A tyrosine on one strand of the target, an Imm33 domain-containing immunity protein from bacteria, stood out in a binding site that also held two phenylalanines, several small nonpolar residues and a scattering of acidic ones. Variants of a 122-residue nanobody were ranked against this site, one replacement at a time. All structures and changes in binding were computed, not measured.

Target sequence: MSTKSFKIAAENIKPLAPGRGACVATDMITVQGLPVRFMYREAPRDANDSGWAFFSGEETDDYVDDAKNLGVYDVNTIANYDPSIVDYLDAPVGSAFEKPAGNKKFVIAEED

Starting nanobody: EVQLLESGGGEVQPGGSLRLSCAASGFTISSYVMSWYRQAPGKQREWVSVIDENGRLYYAESVKGRFTISRDNAKNTLYLQMSSLRAEDTAVYYCTSTDFRGGGRSGWKAYWGQGTLVTVKP

Folding the sequences together gives this model.
């Protein structure tokens, strides 16, 4: 069993976005400490799933396809890693946001 | 080739109704999250309504009770029935679809129509 070395200890997690359910994030955020630069919301799988997934933007397809590089977290946990996501968390299923180069704010992702 | 073609926009008096249509080709709309967005002059684009691949419906608070999203899978067409229209509903309305095949950003795709203008006269 591998144990990931998370950048933020659990006792340092603050209530920035509490009560929003679970999400998926890659290790680039929680282990490497990179900011969230891409996020999207899909249909929740159950009552505890927010539908959100968070990415650094540097992930290759092969990286994301390997489940060992992903984790399930409380949305609040990822908000602690990058508080810039908080203002966007009420967006509906189907939403996607990305940060343009040099920007701290997300914009609606427009490319296919 | 994916296309989304909106229609049904126009001028209407306050309190009036319009039905927007979005004809899709190149994919089957029932397999995707389908959405309506709008953009008023000088404002950021905002979501209006969503129907997900499971048929679950979502509405922005500003349109709840006035707008109804639906789809006709046989015609591969998304609809937005708008009623009790107000001046603040004036905007270009866009049909969108999103597709995610995994792989992070590179596996996510979104398609947008060209938009259809709705003008609610004062």
């Amino acid at each position: 069993m591998s144990t990931k070395s998370f950048k933020i200890a659990a006792e340092n997690i603050k209530p920035l976005a509490p009560g929003r359910g679970a999400c998926v994030a890659t290790d680039m955020i929680t282990v490497q400490g990179l900011p969230v630069r891409f996020m999207y919301r899909e249909a929740p799988r159950d009552a505890n799933d927010s539908g959100w997934a968070f990415f650094s933007g540097e992930e290759t397809d092969d990286y994301v396809d390997d489940a060992k590089n992903l984790g399930v977290y409380d949305v609040n946990t990822i908000a602690n890693y990058d508080p810039s996501i908080v203002d966007y968390l009420d967006a509906p299923v189907g939403s996607a946001f990305e940060k343009p180069a040099g920007n701290k704010k997300f914009v609606i992702a427009e490319e296919d | 080739e994916v296309q989304l073609l909106e229609s049904g926009g126009g001028e209407v008096q306050p309190g009036g109704s319009l039905r927007l249509s979005c004809a899709a080709s190149g994919f089957t709309i029932s397999s995707y999250v389908m959405s309506w967005y709008r953009q008023a002059p000088g404002k950021q684009r905002e979501w209006v309504s969503v129907i997900d691949e499971n048929g679950r419906l979502y509405y922005a608070e500003s349109v709840k009770g006035r707008f109804t999203i639906s789809r006709d899978n046989a015609k591969n067409t998304l609809y937005l029935q708008m009623s009790s229209l107000r001046a603040e509903d004036t905007a270009v309305y866009y049909c969108t679809s999103t597709d995610f095949r995994g792989g992070g950003r590179s596996g996510w795709k979104a398609y947008w129509g060209q938009g259809t203008l709705v003008t609610v006269k004062p």

Residues were numbered sequentially along each chain, not by an antibody scheme. At the start, the nanobody's Val33 in CDR1 and its framework residues Trp47, Val50 and Tyr58 covered the target's Pro92–Gly94 stretch, while framework Tyr37 met target Ile108. From CDR3, Phe100, Arg105, Ser106 and Trp108 reached the area around target Phe38 and that tyrosine, Tyr40.

## Leucine at 108

Compared with the starting design, the candidate carrying leucine in place of Trp108 showed a large loss of predicted affinity. The tryptophan had rested against target Phe38, Ala96 and Ala109, whereas the leucine variant could not be placed reliably. Leucine was probably too small to cover the same nonpolar patch.

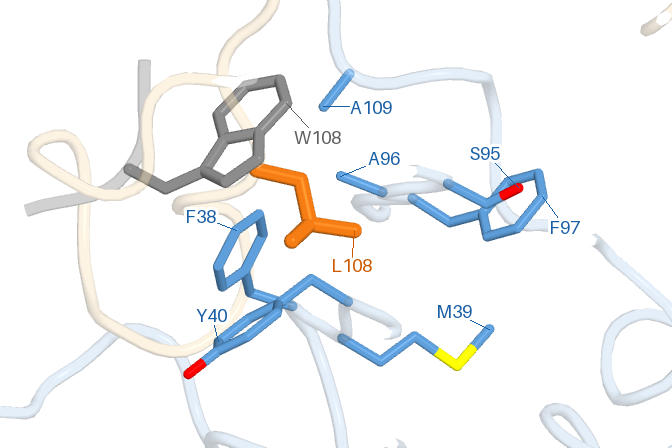
Leucine (orange) in place of Trp108 (gray), laid onto the earlier pose, with target residues including Phe38, Ala96 and Ala109 in blue. In every panel, a dashed line is a polar contact in that particular model; some don't hold up in repeat predictions, and the text doesn't count them.

## Lysine at 111

With lysine in place of Tyr111, the candidate was predicted to perform on par with the starting design, which was retained. This CDR3 tyrosine had no stable target contact, and lysine only grazed target Glu111. The opposite charges presumably met too loosely to matter.

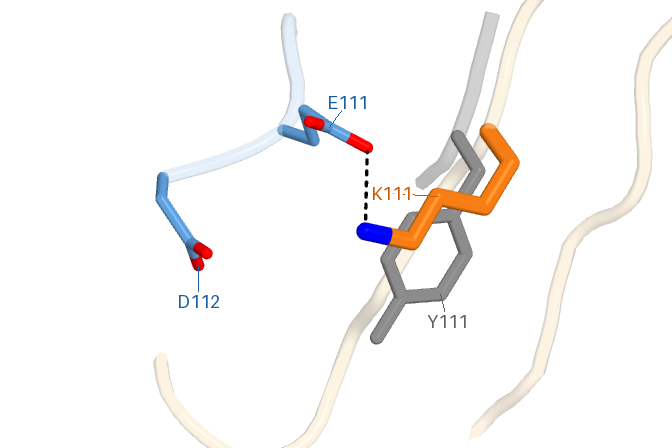
Lysine in place of Tyr111, with target Glu111 and Asp112.

## Leucine at 110

Leucine in place of Ala110 was expected to make binding far less tight than at the start. The CDR3 alanine had just brushed target Glu111, and leucine left no dependable pose. There may have been little room for a larger, greasy group beside that acidic residue.

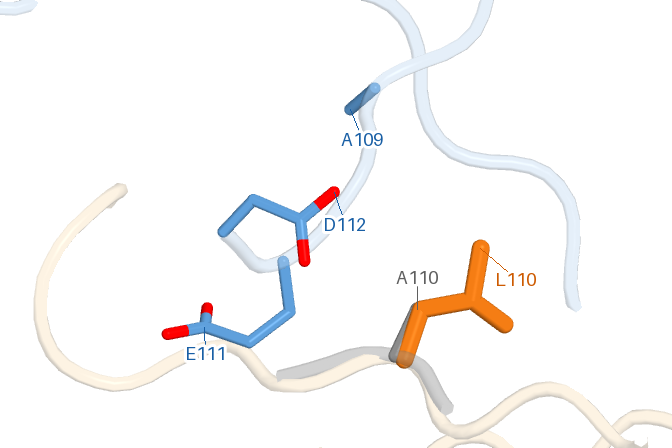
Leucine in place of Ala110, with target Ala109, Glu111 and Asp112.

## Arginine at 58

Modelled engagement faded relative to the start with arginine in place of Tyr58. The tyrosine had lain against target Val93, but the new pose was uncertain. A flexible, charged side chain was plausibly a poorer partner for valine than an aromatic ring.

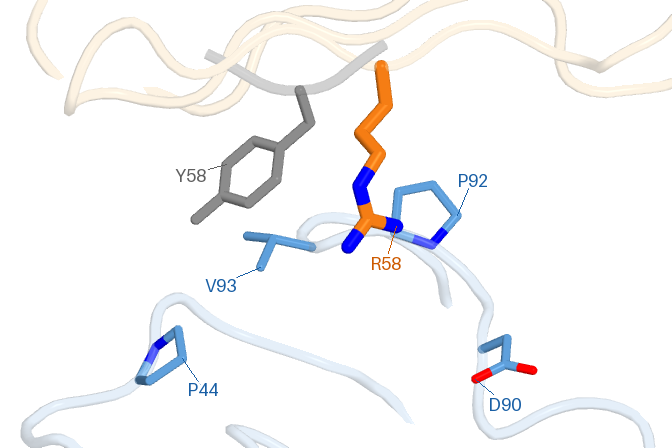
Arginine in place of Tyr58, with target Pro44, Asp90, Pro92 and Val93.

## Tryptophan at 50

For tryptophan in place of Val50, the prediction was blunt: much worse binding than the starting design. Valine had sat against target Pro92, and no reliable arrangement emerged with tryptophan. Its double ring probably crowded a close fit against the proline.

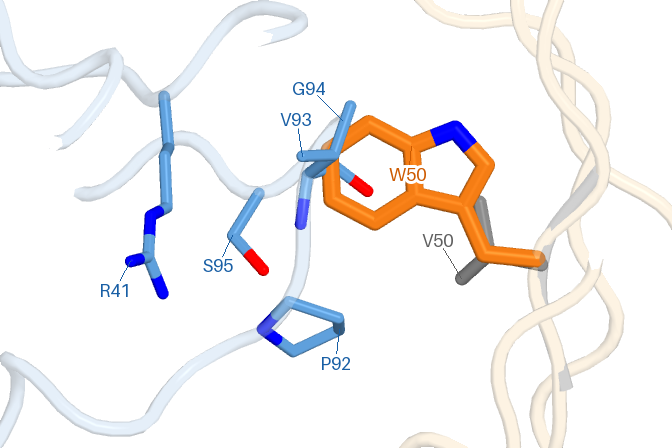
Tryptophan in place of Val50, laid onto the earlier pose, with target Arg41, Pro92 and Val93.

## Asparagine at 33

Computed binding strength seemed lower than at the start with asparagine in place of Val33. Valine had pressed on target Val93 and Gly94, while the variant's placement was unclear. A polar amide may have been ill suited to that largely nonpolar contact. The starting design remained the best so far.

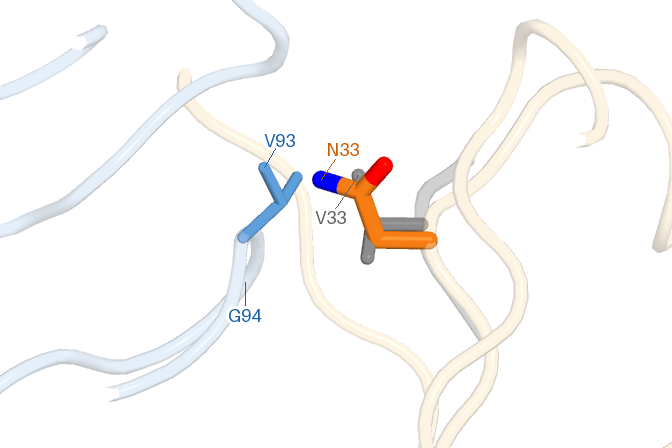
Asparagine in place of Val33, with target Val93 and Gly94.

## Isoleucine at 103

Compared with the start, the candidate carrying isoleucine in place of Gly103 gained predicted affinity. This CDR3 glycine had only skimmed target Asp61, Val64 and Asp65. Isoleucine settled against target Phe55, Val64 and Leu70, probably burying hydrophobic surface that glycine could not cover.

Elsewhere in CDR3, Phe100 gained contact with target Arg41, Trp108 reached target Tyr40, and the Gly104 backbone formed a hydrogen bond to that same tyrosine. This candidate became the best design so far, and Ile103 was carried forward.

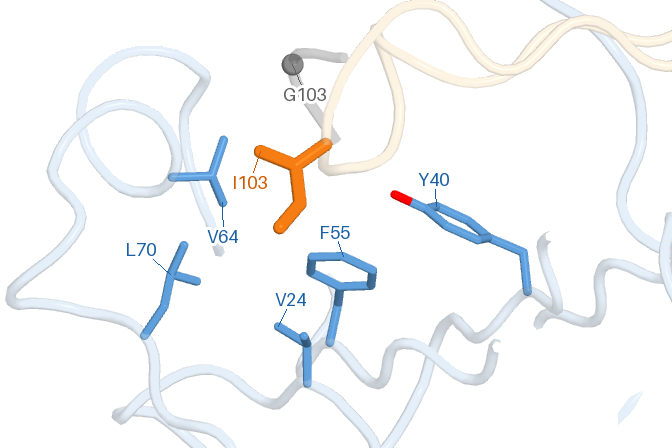
Isoleucine in place of Gly103, with the old binder laid onto the new pose, near target Tyr40, Phe55, Val64 and Leu70.

## Lysine at 33

The candidate with lysine in place of Val33 was predicted to perform far worse than the best design so far. Lysine still lay against target Val93 and Gly94, but the binder's Phe100 lost contact with target Arg41. The long, charged chain may have been costly to bury and may have nudged CDR3 aside.

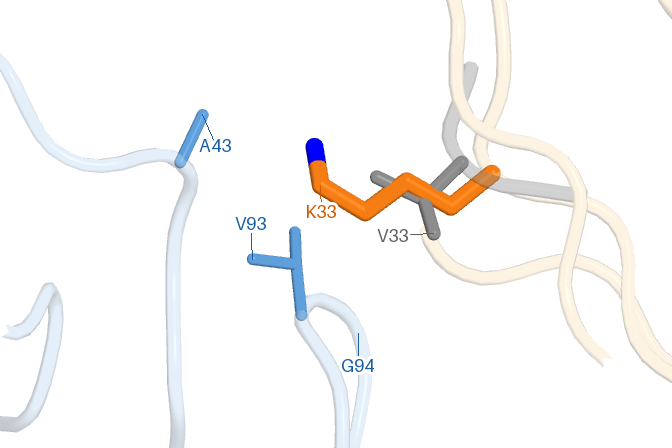
Lysine in place of Val33, with target Ala43, Val93 and Gly94.

## Alanine at 104

With alanine in place of Gly104, the nanobody was expected to bind much less tightly than the best design so far. The glycine backbone had hydrogen-bonded to target Tyr40, and alanine gave no trustworthy pose. The loop perhaps needed a close approach or backbone angles that even a methyl group hindered.

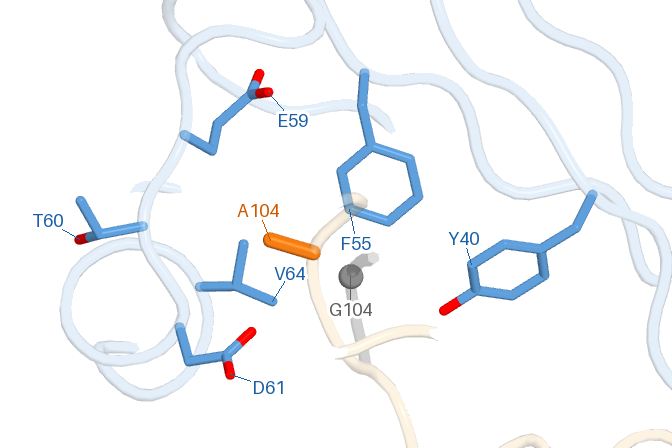
Alanine in place of Gly104, with target Tyr40, Phe55 and Asp61.

## Tyrosine at 105

Tyrosine in place of Arg105 weakened predicted engagement relative to the best design so far. Both side chains leaned on target Phe38, but only arginine formed a salt bridge with target Glu98 and a hydrogen bond to the backbone of target Glu110. Losing those polar links was the likely cost.

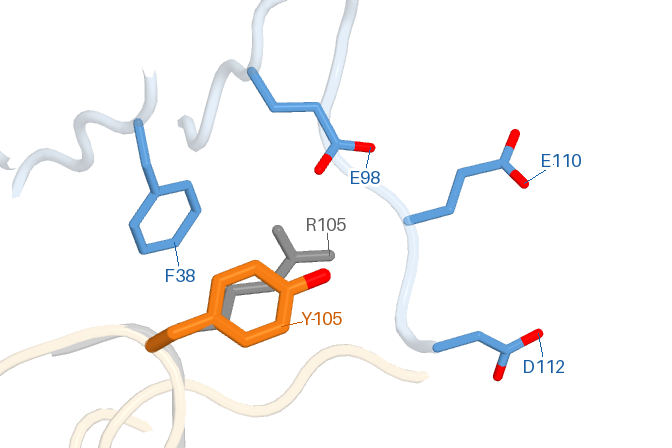
Tyrosine in place of Arg105, with target Phe38, Glu98 and Glu110.

## Tyrosine at 33

The computed verdict on tyrosine in place of Val33 was worse binding than the best design so far. Tyrosine kept the contacts with target Val93 and Gly94 and added a hydrogen bond to the backbone of target Ala43. However, the binder's Val50, Phe100 and Ile103 parted from target Pro92, Arg41 and Leu70, respectively. Accommodating the ring apparently cost more than the new bond returned.

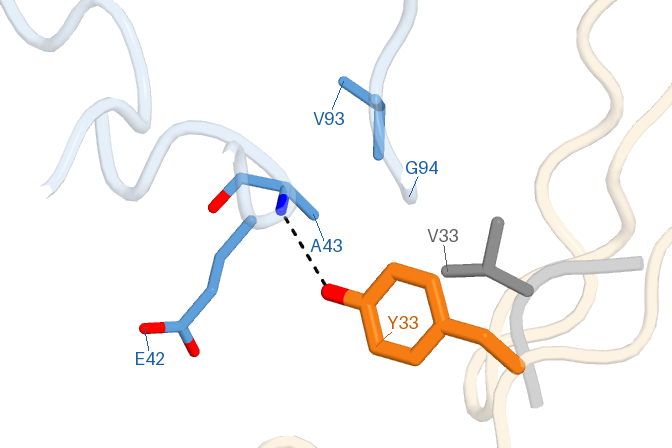
Tyrosine in place of Val33, with target Glu42, Ala43, Val93 and Gly94.

## Phenylalanine at 33

With phenylalanine in place of Val33, modelled binding strength seemed far lower than for the best design so far. Valine's fit against target Val93 and Gly94 gave way to an uncertain pose. The ring probably brought tyrosine's bulk without its partly compensating hydrogen bond.

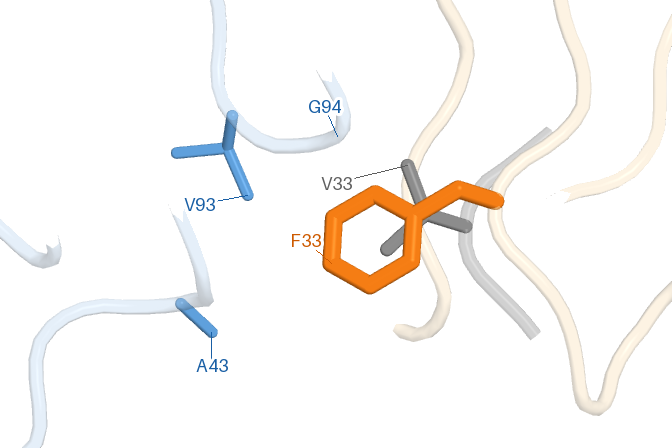
Phenylalanine in place of Val33, with target Ala43, Val93 and Gly94.

## Leucine at 33

Compared with the best design so far, the candidate carrying leucine in place of Val33 lost predicted affinity. Leucine still touched target Val93 and Gly94, but the binder's Phe100 slipped off target Arg41. Since both side chains are aliphatic, shape was the likely cause: leucine branches one carbon farther from the backbone.

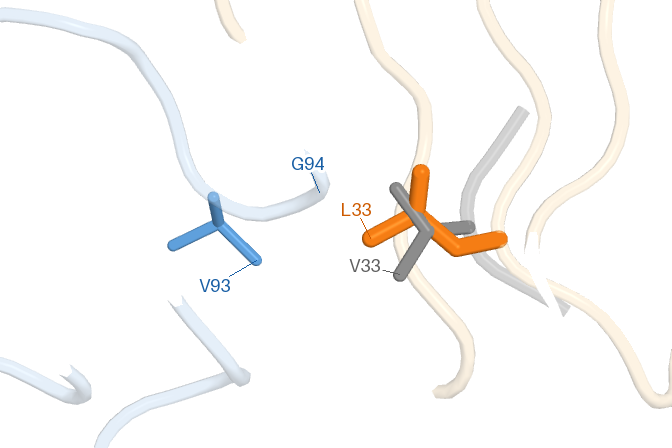
Leucine in place of Val33, with target Val93 and Gly94.

## Phenylalanine at 52

The candidate with phenylalanine in place of Asp52 was predicted to perform much worse than the best design so far. This CDR2 aspartate had made only glancing contact with target Ala43 and Val93, and the variant could not be positioned with confidence. Crowding was possible, but those light contacts did not explain so large a drop.

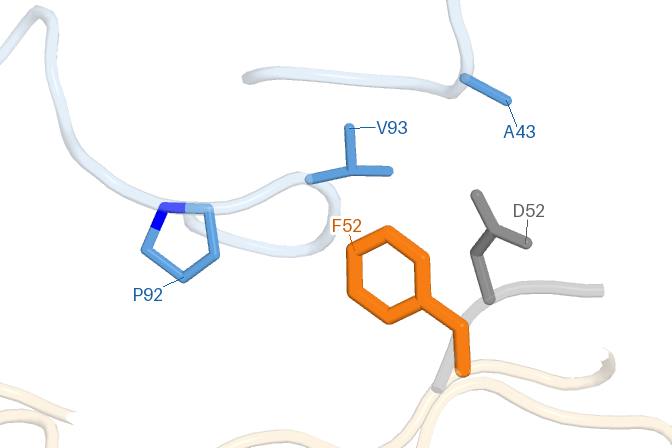
Phenylalanine in place of Asp52, with target Ala43, Pro92 and Val93.

## Isoleucine at 33

With isoleucine in place of Val33, the nanobody was expected to bind more tightly than the best design so far. Contact with target Val93 and Gly94 persisted, and the backbone of the binder's Ala110 gained a hydrogen bond to target Glu111. Unlike the other replacements here, isoleucine shared valine's branching at the beta carbon, so it plausibly preserved the fit while adding a little nonpolar surface. Ile33 was carried forward alongside Ile103.

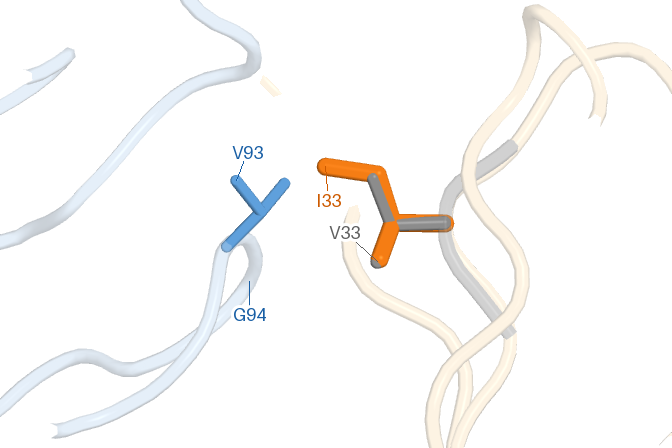
Isoleucine in place of Val33, with target Val93 and Gly94.

## Asparagine at 99

Asparagine in place of Asp99 strengthened predicted engagement over the best design so far and was kept. Neither residue made lasting contact with the target from this CDR3 position. The binder's Phe100 even lost a contact with target Gly94, and its Ala110 lost the hydrogen bond to target Glu111. The contacts did not explain the gain, although shedding a negative charge may have suited the acidic target.

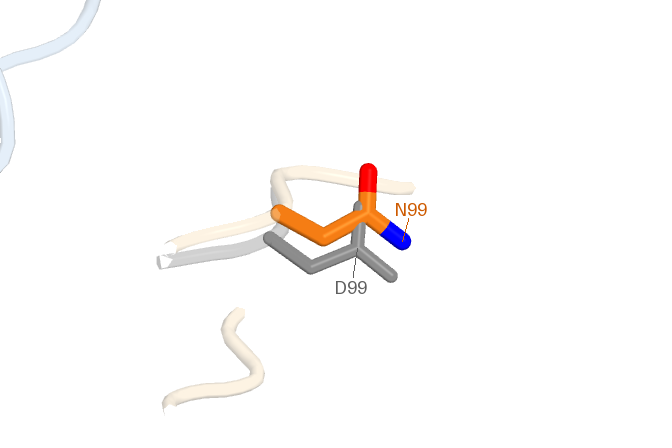
Asparagine in place of Asp99, with no target residue close enough to be drawn.

## What the predictions favored

The best design overall combined Ile33, Asn99 and Ile103. It ranked far above the start in predicted binding, and its interface was modelled with confidence.

Final nanobody: EVQLLESGGGEVQPGGSLRLSCAASGFTISSYIMSWYRQAPGKQREWVSVIDENGRLYYAESVKGRFTISRDNAKNTLYLQMSSLRAEDTAVYYCTSTNFRGIGRSGWKAYWGQGTLVTVKP

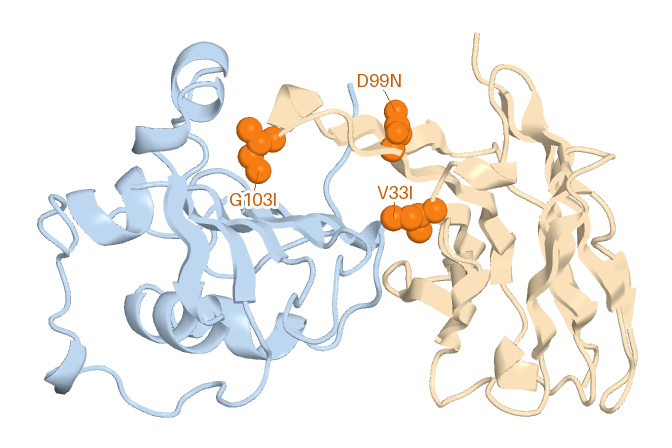
The whole final complex, with the target pale blue, the binder pale orange and the side chains that differ from the start as orange spheres.

Over the target's Pro92–Gly94 stretch, the predictions favored a close, nonpolar fit: a beta-branched residue at binder position 33, preferably isoleucine, with compact Val50 and aromatic Tyr58. The binder's Trp47 and Thr98 also met this stretch, and its Tyr37 and Arg45 met target Ile108, but none of these was varied.

In CDR3, they favored isoleucine at 103 against target Phe55, Val64 and Leu70, and glycine at 104 beside target Tyr40. They also preferred arginine at 105 to pair with target Glu98, a broad tryptophan at 108 over target Phe38, Tyr40 and Ala96, and neutral asparagine over aspartate at 99.

The replacements to avoid, by these predictions, were added bulk at binder positions 50, 52, 104 and 110, arginine at 58, and polar, aromatic or gamma-branched side chains at 33. Extra hydrophobic surface was favored only where it appeared to fit without displacing the rest of the interface.